# Shaping a nanobody against a GST N-terminal domain

The target was a GST N-terminal domain-containing protein. Its site combined an exposed strand, a neighbouring helix and loops bearing acidic residues.

Target sequence: MLELYHFESCPYCQKVRNKLEELDVSYVSHPSLQGSRNRERAKKLTAEVQFPLLVDTDRNVVMIESDDICKYLEEHYGKRKS

Starting nanobody: QVQLVESGGGLVQAGGSLRLSCAASGRTASLSSMGWFRQAPGKEREIVGAIRWRSGRTYYADSVRGRVTISRDYAQNTVYLQMNSLKPEDTAVYYCAATSIINLTDDLERFIFMYWGQGTQVTVSS

Structure prediction before any mutation:
């Protein structure tokens, strides 16, 4: 299961949302505005709180950095079957 | 993006020692782990070991346990693989790997890496 900690106005989050849409991948959205329960939950997942933050519960990983997240999504959820 | 450059490979006699180095450059501030893989001719690439970057905790494959040590130089963004008591079976191309992914598991076989070096050849003669 993919889970995304993000917020609407975040341009780096938009990059990840666009990649998920491009790859036709479903995910759980955790809106993480300042002061939210989800932002507090994200703080427990990593020492550095950055958004977007992706959790993949099937692979037991957490990651930040929108470019790294997009690279991860392409590699593991990409439509390629060559 | 992160670039990895391995060095220190070469030819060594069985029973000998060799130290590999891997320098990371680029966007290294979020690196969470580095590791070493190897691929012998005709075989699948296999993990040798890994180090969690901040804590320094190390993990080793059973095939090399007790014969290798992974260490890091935090200031130079460099990871090392010290190999001792080398055997002909250790002949392979050795790859440095790095990731910003936080691997929540302690099962080395499940670690996921994102960045790879070009590899350095290690040849152990009998």
């Amino acid at each position: 299961m993919l889970e995304l900690y993000h917020f609407e106005s975040c341009p780096y989050c938009q990059k990840v949302r666009n990649k998920l849409e491009e790859l036709d991948v479903s995910y759980v959205s955790h809106p993480s505005l300042q002061g939210s329960r989800n932002r507090e939950r994200a703080k427990k997942l990593t020492a550095e709180v950055q958004f977007p933050l992706l959790v993949d519960t099937d692979r037991n990983v957490v990651m930040i950095e929108s470019d790294d997240i997009c690279k991860y999504l392409e590699e593991h959820y990409g439509k390629r079957k060559s | 993006q992160v670039q990895l450059v391995e060095s220190g490979g070469g030819l060594v006699q069985a029973g000998g020692s060799l130290r590999l180095s891997c320098a990371a450059s680029g966007r290294t501030a979020s690196l969470s782990s580095m590791g070493w893989f190897r691929q012998a001719p005709g075989k699948e690439r296999e993990i040798v070991g890994a180090i969690r970057w901040r804590s320094g905790r190390t993990y080793y494959a059973d095939s090399v346990r007790g014969r290798v040590t992974i260490s890091r130089d935090y200031a130079q963004n460099t990871v090392y693989l010290q190999m001792n008591s080398l055997k002909p079976e250790d002949t392979a191309v050795y790859y440095c790997a790095a990731t910003s992914i936080i691997n929540l598991t302690d099962d080395l076989e499940r670690f996921i890496f994102m960045y790879w070096g070009q590899g350095t050849q290690v040849t152990v003669s009998s």

Numbering is sequential along each chain and follows no antibody scheme. All structures and outcomes here were predicted rather than measured, and real binding may differ.

Initially, the nanobody's CDR3 lay along target residues N60 to M63 and against the helix, while R27 in CDR1 formed a salt bridge with target E65. Each mutant was made from, and compared with, the best design so far, called the incumbent.

## CDR3 between strand and helix

S100N+I112V changed two CDR3 residues: S100 had hydrogen-bonded to target D68, and I112 had rested against target R59 and H76. The mutant ranked far worse. Its placement was too uncertain to explain why.

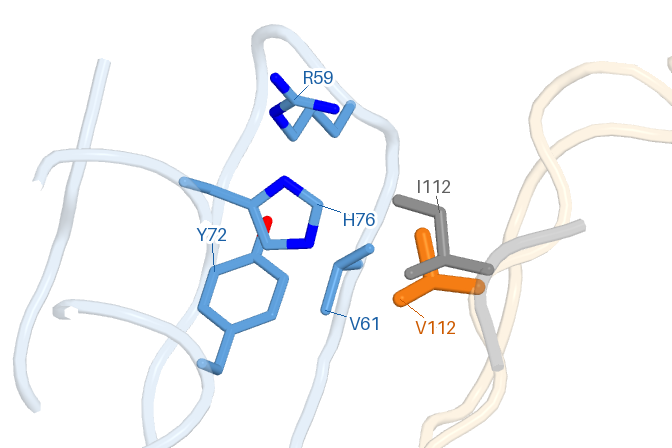
I112V near target R59, Y72 and H76, with the old side chain gray, the new one orange and target residues blue. Dashes in these pictures mark polar contacts in a single prediction; the text counts only contacts that most of the models share.

In N103K+L104M, CDR3's N103 had only grazed target N60 and V61, whereas L104 had contacted N60 and V62 and shared a backbone hydrogen bond with N60. Predicted binding was much weaker, and no reliable complex emerged. Methionine can make the same backbone bond, so side-chain shape or the added charge may have mattered.

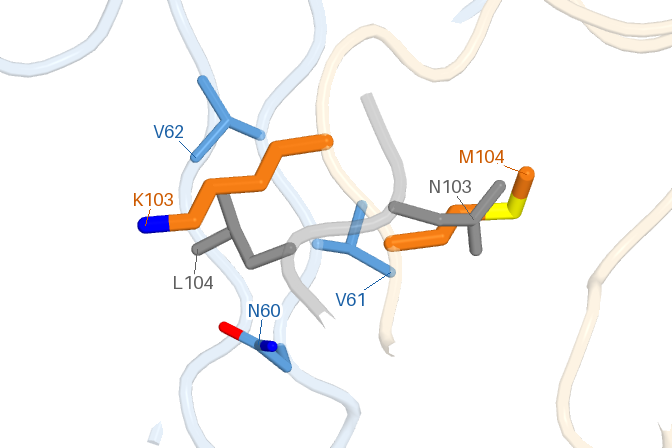
N103K+L104M beside target N60, V61 and V62.

I112L+M114L replaced the isoleucine against target R59 and H76 and the CDR3 methionine against target D68 and K71. The modelled interface improved, making this the incumbent. L112 kept the same partners, L114 additionally reached target Y72, and binder S30 gained a hydrogen bond to target E65. Branched leucine plausibly fitted the helix better than methionine, though neither replacement was tested alone.

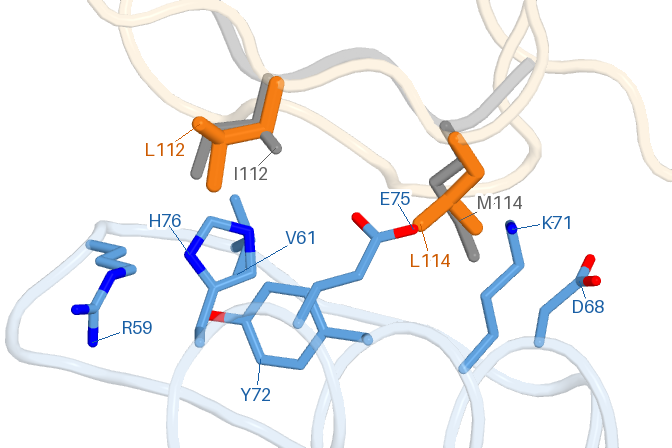
I112L+M114L among target R59, D68, K71, Y72 and H76.

## CDR1 and the helix face

S30R+L114D altered the CDR1 serine bonded to target E65 and the leucine against target D68, K71 and Y72. Computed binding went down sharply, leaving no trustworthy contacts. Aspartate probably sacrificed nonpolar packing while bringing negative charge close to D68.

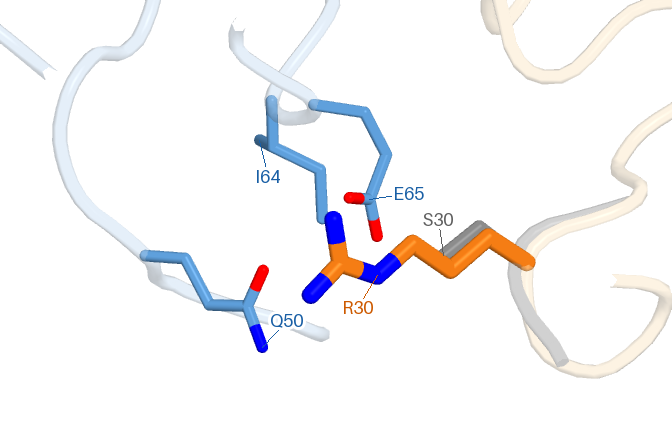
S30R, laid onto the earlier design's pose, near target Q50, I64 and E65.

L104Q+L114Y exchanged the leucines lying on the target's strand and helix, respectively. The pair was predicted to destabilize the complex greatly. The nanobody could not be placed reliably; glutamine may have been too polar for target V62, or tyrosine too bulky for the helix.

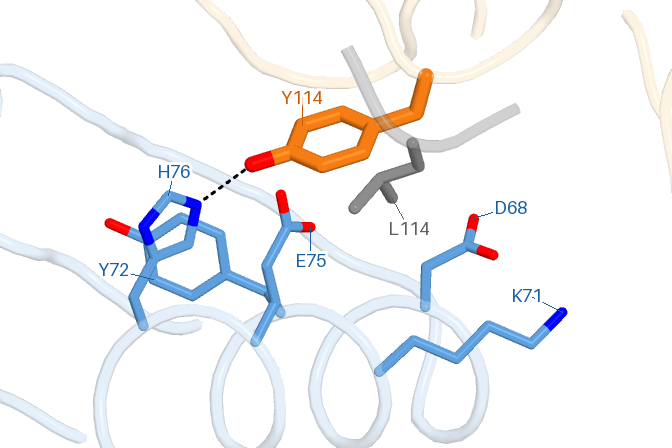
L114Y facing target D68, K71 and Y72.

S30R+L114I+Y115T revisited the binder's contacts with target E65 and the helix, and also replaced CDR3's Y115, which had hydrogen-bonded to target D68 and leaned on D68 and K71. It ranked far worse, with an uncertain geometry. Isoleucine and threonine both branch beside the backbone, which might have distorted the loop, and threonine lacks tyrosine's reach.

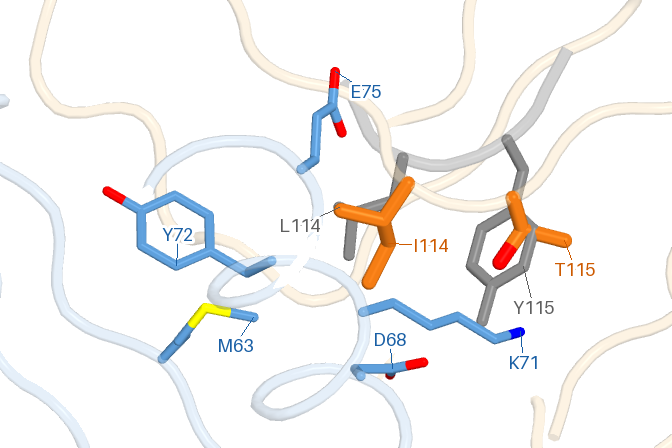
L114I+Y115T near target D68, K71 and Y72.

## The strand edge

In I101L+Y115W, CDR3's I101 had nestled among target V61, M63 and Y72, while Y115 had engaged D68 and K71. The modelled interface deteriorated markedly. L101 retained the same partners, but W115 kept only packing against D68, and binder S30 lost contact with target E65. The missing tyrosine hydroxyl was a plausible cause, although a poorer leucine fit could not be excluded.

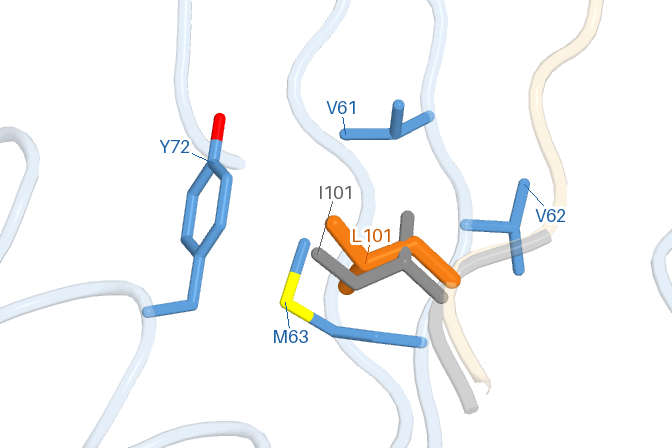
I101L among target V61, M63 and Y72.

I102L+T105I changed CDR3's I102, which had met target V62 through both packing and a backbone hydrogen bond, and T105, which had brushed target N60. Predicted binding became far weaker. No dependable arrangement was found; perhaps strand pairing needed isoleucine's preference for an extended backbone.

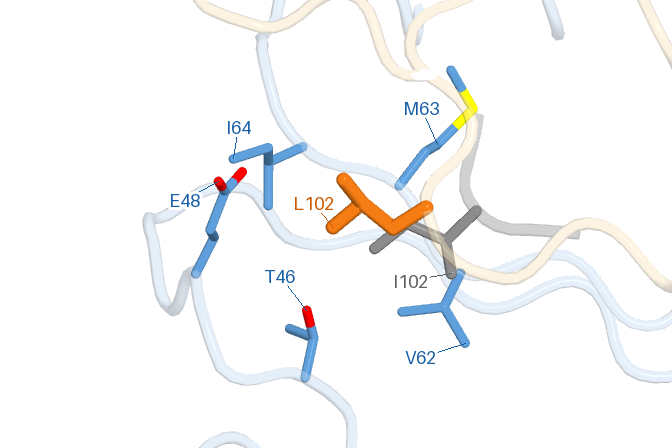
I102L near target T46, V62 and I64.

## The acidic patch and its neighbours

S30R+L112I replaced the serine at target E65 and returned isoleucine to the position against target R59 and H76. Computed binding went up, and the mutant became the incumbent. R30 formed salt bridges with target E48 and E65, hydrogen-bonded to Q50 and touched I64, while I112 added target Y72. Arginine's length and charge seemed well suited to spanning the glutamates, suggesting that the earlier S30R mutants had suffered from their accompanying replacements.

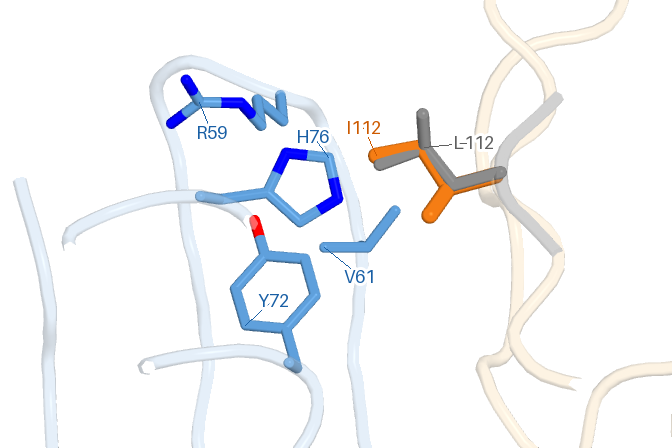
L112I among target R59, Y72 and H76.

R54I+S100G+L104Y altered a CDR2 arginine without a lasting partner, the serine bonded to target D68, and the leucine on target N60 and V62. It ranked much worse, and its contacts could not be trusted. Glycine might have loosened CDR3, or tyrosine crowded the strand.

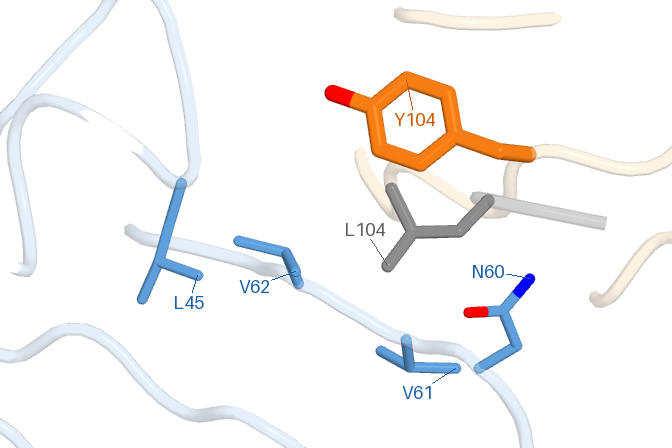
L104Y beside target L45, N60 and V62.

R30E+I101T replaced the arginine bridging target E48 and E65 and the isoleucine on target V61, M63 and Y72. A large drop in computed binding followed, with no credible placement. Glutamate likely repelled the acidic patch, and threonine offered the hydrophobic residues a smaller, more polar partner.

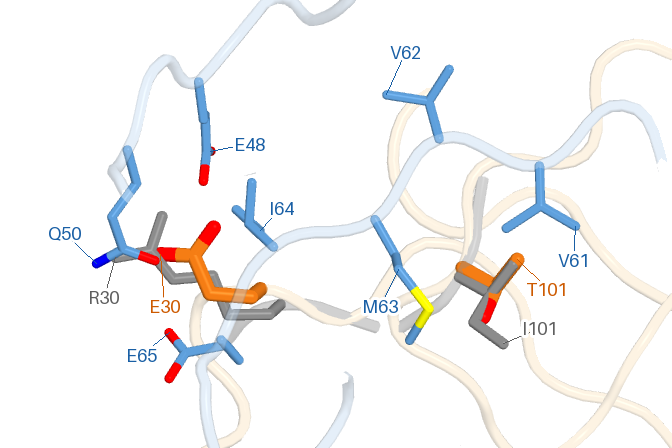
R30E+I101T near target E48, V61, M63 and E65.

In I102L+I112F, the old isoleucines had contacted target V62 and the group of R59, Y72 and H76, respectively. The modelled interface deteriorated severely, leaving the geometry unresolved. Leucine 102 again fell under suspicion, but the phenylalanine ring could also have been too large.

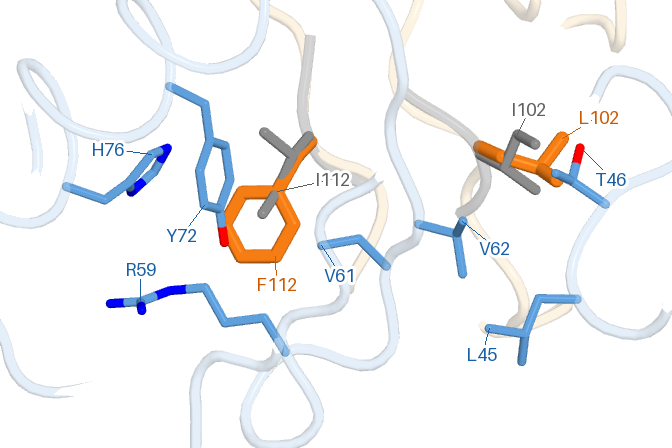
I102L+I112F near target R59, V62, Y72 and H76.

## CDR3 around the target helix

R57K+S100R+F111W changed the serine bonded to target D68, along with R57 in CDR2 and F111 in CDR3, neither of which had consistently touched the target. The combination was predicted to stabilize the complex and became the incumbent. R100 formed a salt bridge with D68, while K57 and W111 found no lasting partners and R30 let go of target Q50 and I64. The new charge pair was the likeliest explanation, though indirect effects of the other replacements remained possible.

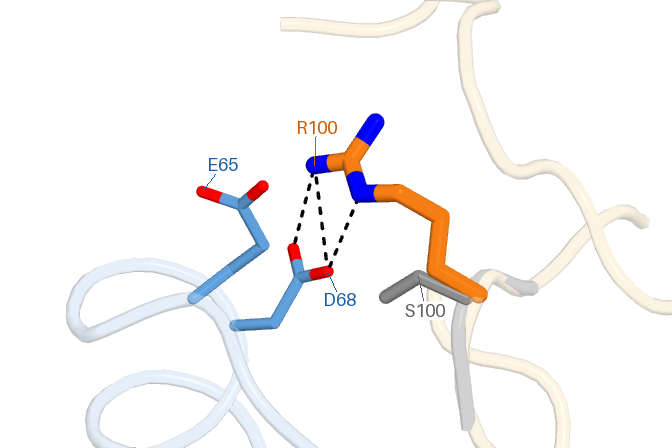
S100R beside target E65 and D68.

N103D+L114A replaced the asparagine skimming target N60 and V61 and the leucine on target D68, K71 and Y72. Predicted binding was far weaker, with no clear bound arrangement. Alanine was probably too short to cover the helix, and aspartate may have been unwelcome near an acidic surface.

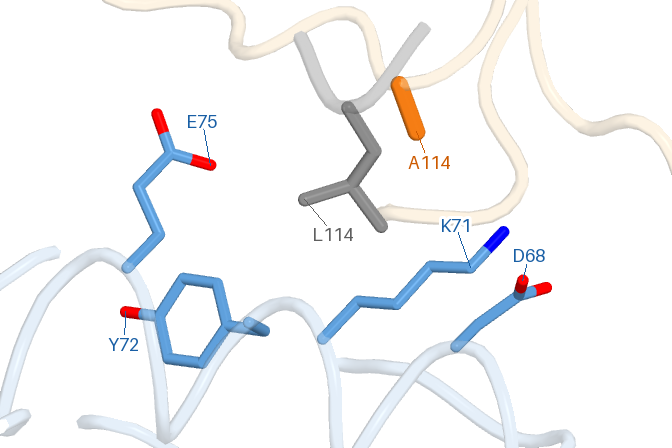
L114A facing target D68, K71 and Y72.

I101R+L104M+I112F altered the hydrophobic side chains centred on target M63, V62 and H76, respectively. This mutant ranked far worse and could not be positioned with confidence. Burying arginine's charge seemed costly, although both other replacements had also appeared in poorly ranked mutants.

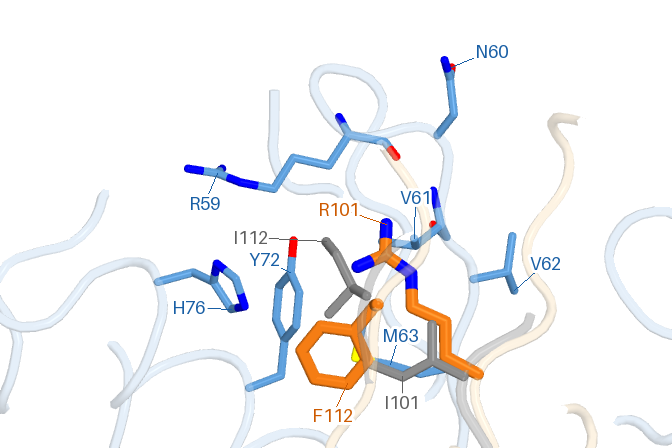
I101R+I112F, laid onto the earlier design's pose, near target V61, M63, Y72 and H76.

R100S+L114M restored starting residues in place of the arginine paired with target D68 and the leucine on the helix. Computed binding went down steeply. S100 offered a hydrogen bond instead of the salt bridge, and M114 lost target Y72, although R30 regained packing against target E65. The reversal supported the value of R100 and L114 as a pair, without separating them.

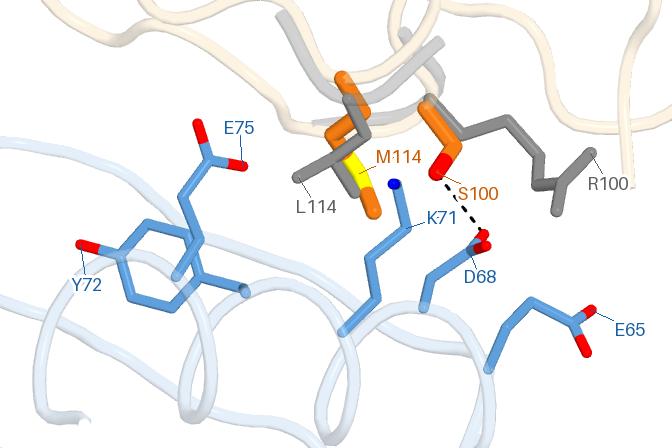
R100S+L114M near target D68, K71 and Y72.

## The whole interface

The best design carried S30R+R57K+S100R+F111W+M114L, with isoleucine back at 112. It ranked far better than the start, and its interface was predicted with confidence.

Final nanobody: QVQLVESGGGLVQAGGSLRLSCAASGRTARLSSMGWFRQAPGKEREIVGAIRWRSGKTYYADSVRGRVTISRDYAQNTVYLQMNSLKPEDTAVYYCAATRIINLTDDLERWIFLYWGQGTQVTVSS

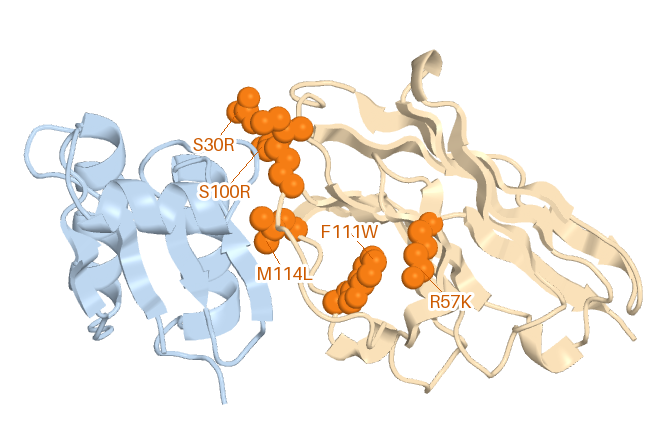
The final complex, with the target pale blue, the binder pale orange and side chains that differ from the start as orange spheres.

The predictions favored a hydrophobic centre bordered by positive charge. Binder I102 and L104 paired with the backbone of target V62 and N60, while I101, I112 and L114 gathered around target Y72, all with medium-sized aliphatic side chains. Around them, binder R27 and R30 met target E65, R30 also reached E48, and R100 and Y115 engaged D68, calling for long cationic side chains and a hydrogen-bonding tyrosine.

The predictions disfavored mutants with acidic residues at binder positions 30, 103 or 114, polar ones at 101 or 104, aromatic rings at 104, 112 or 114, shorter side chains at 112 or 114, leucine at 101 or 102, or loss of Y115. Because replacements always came in groups, each of these cautions remained an inference.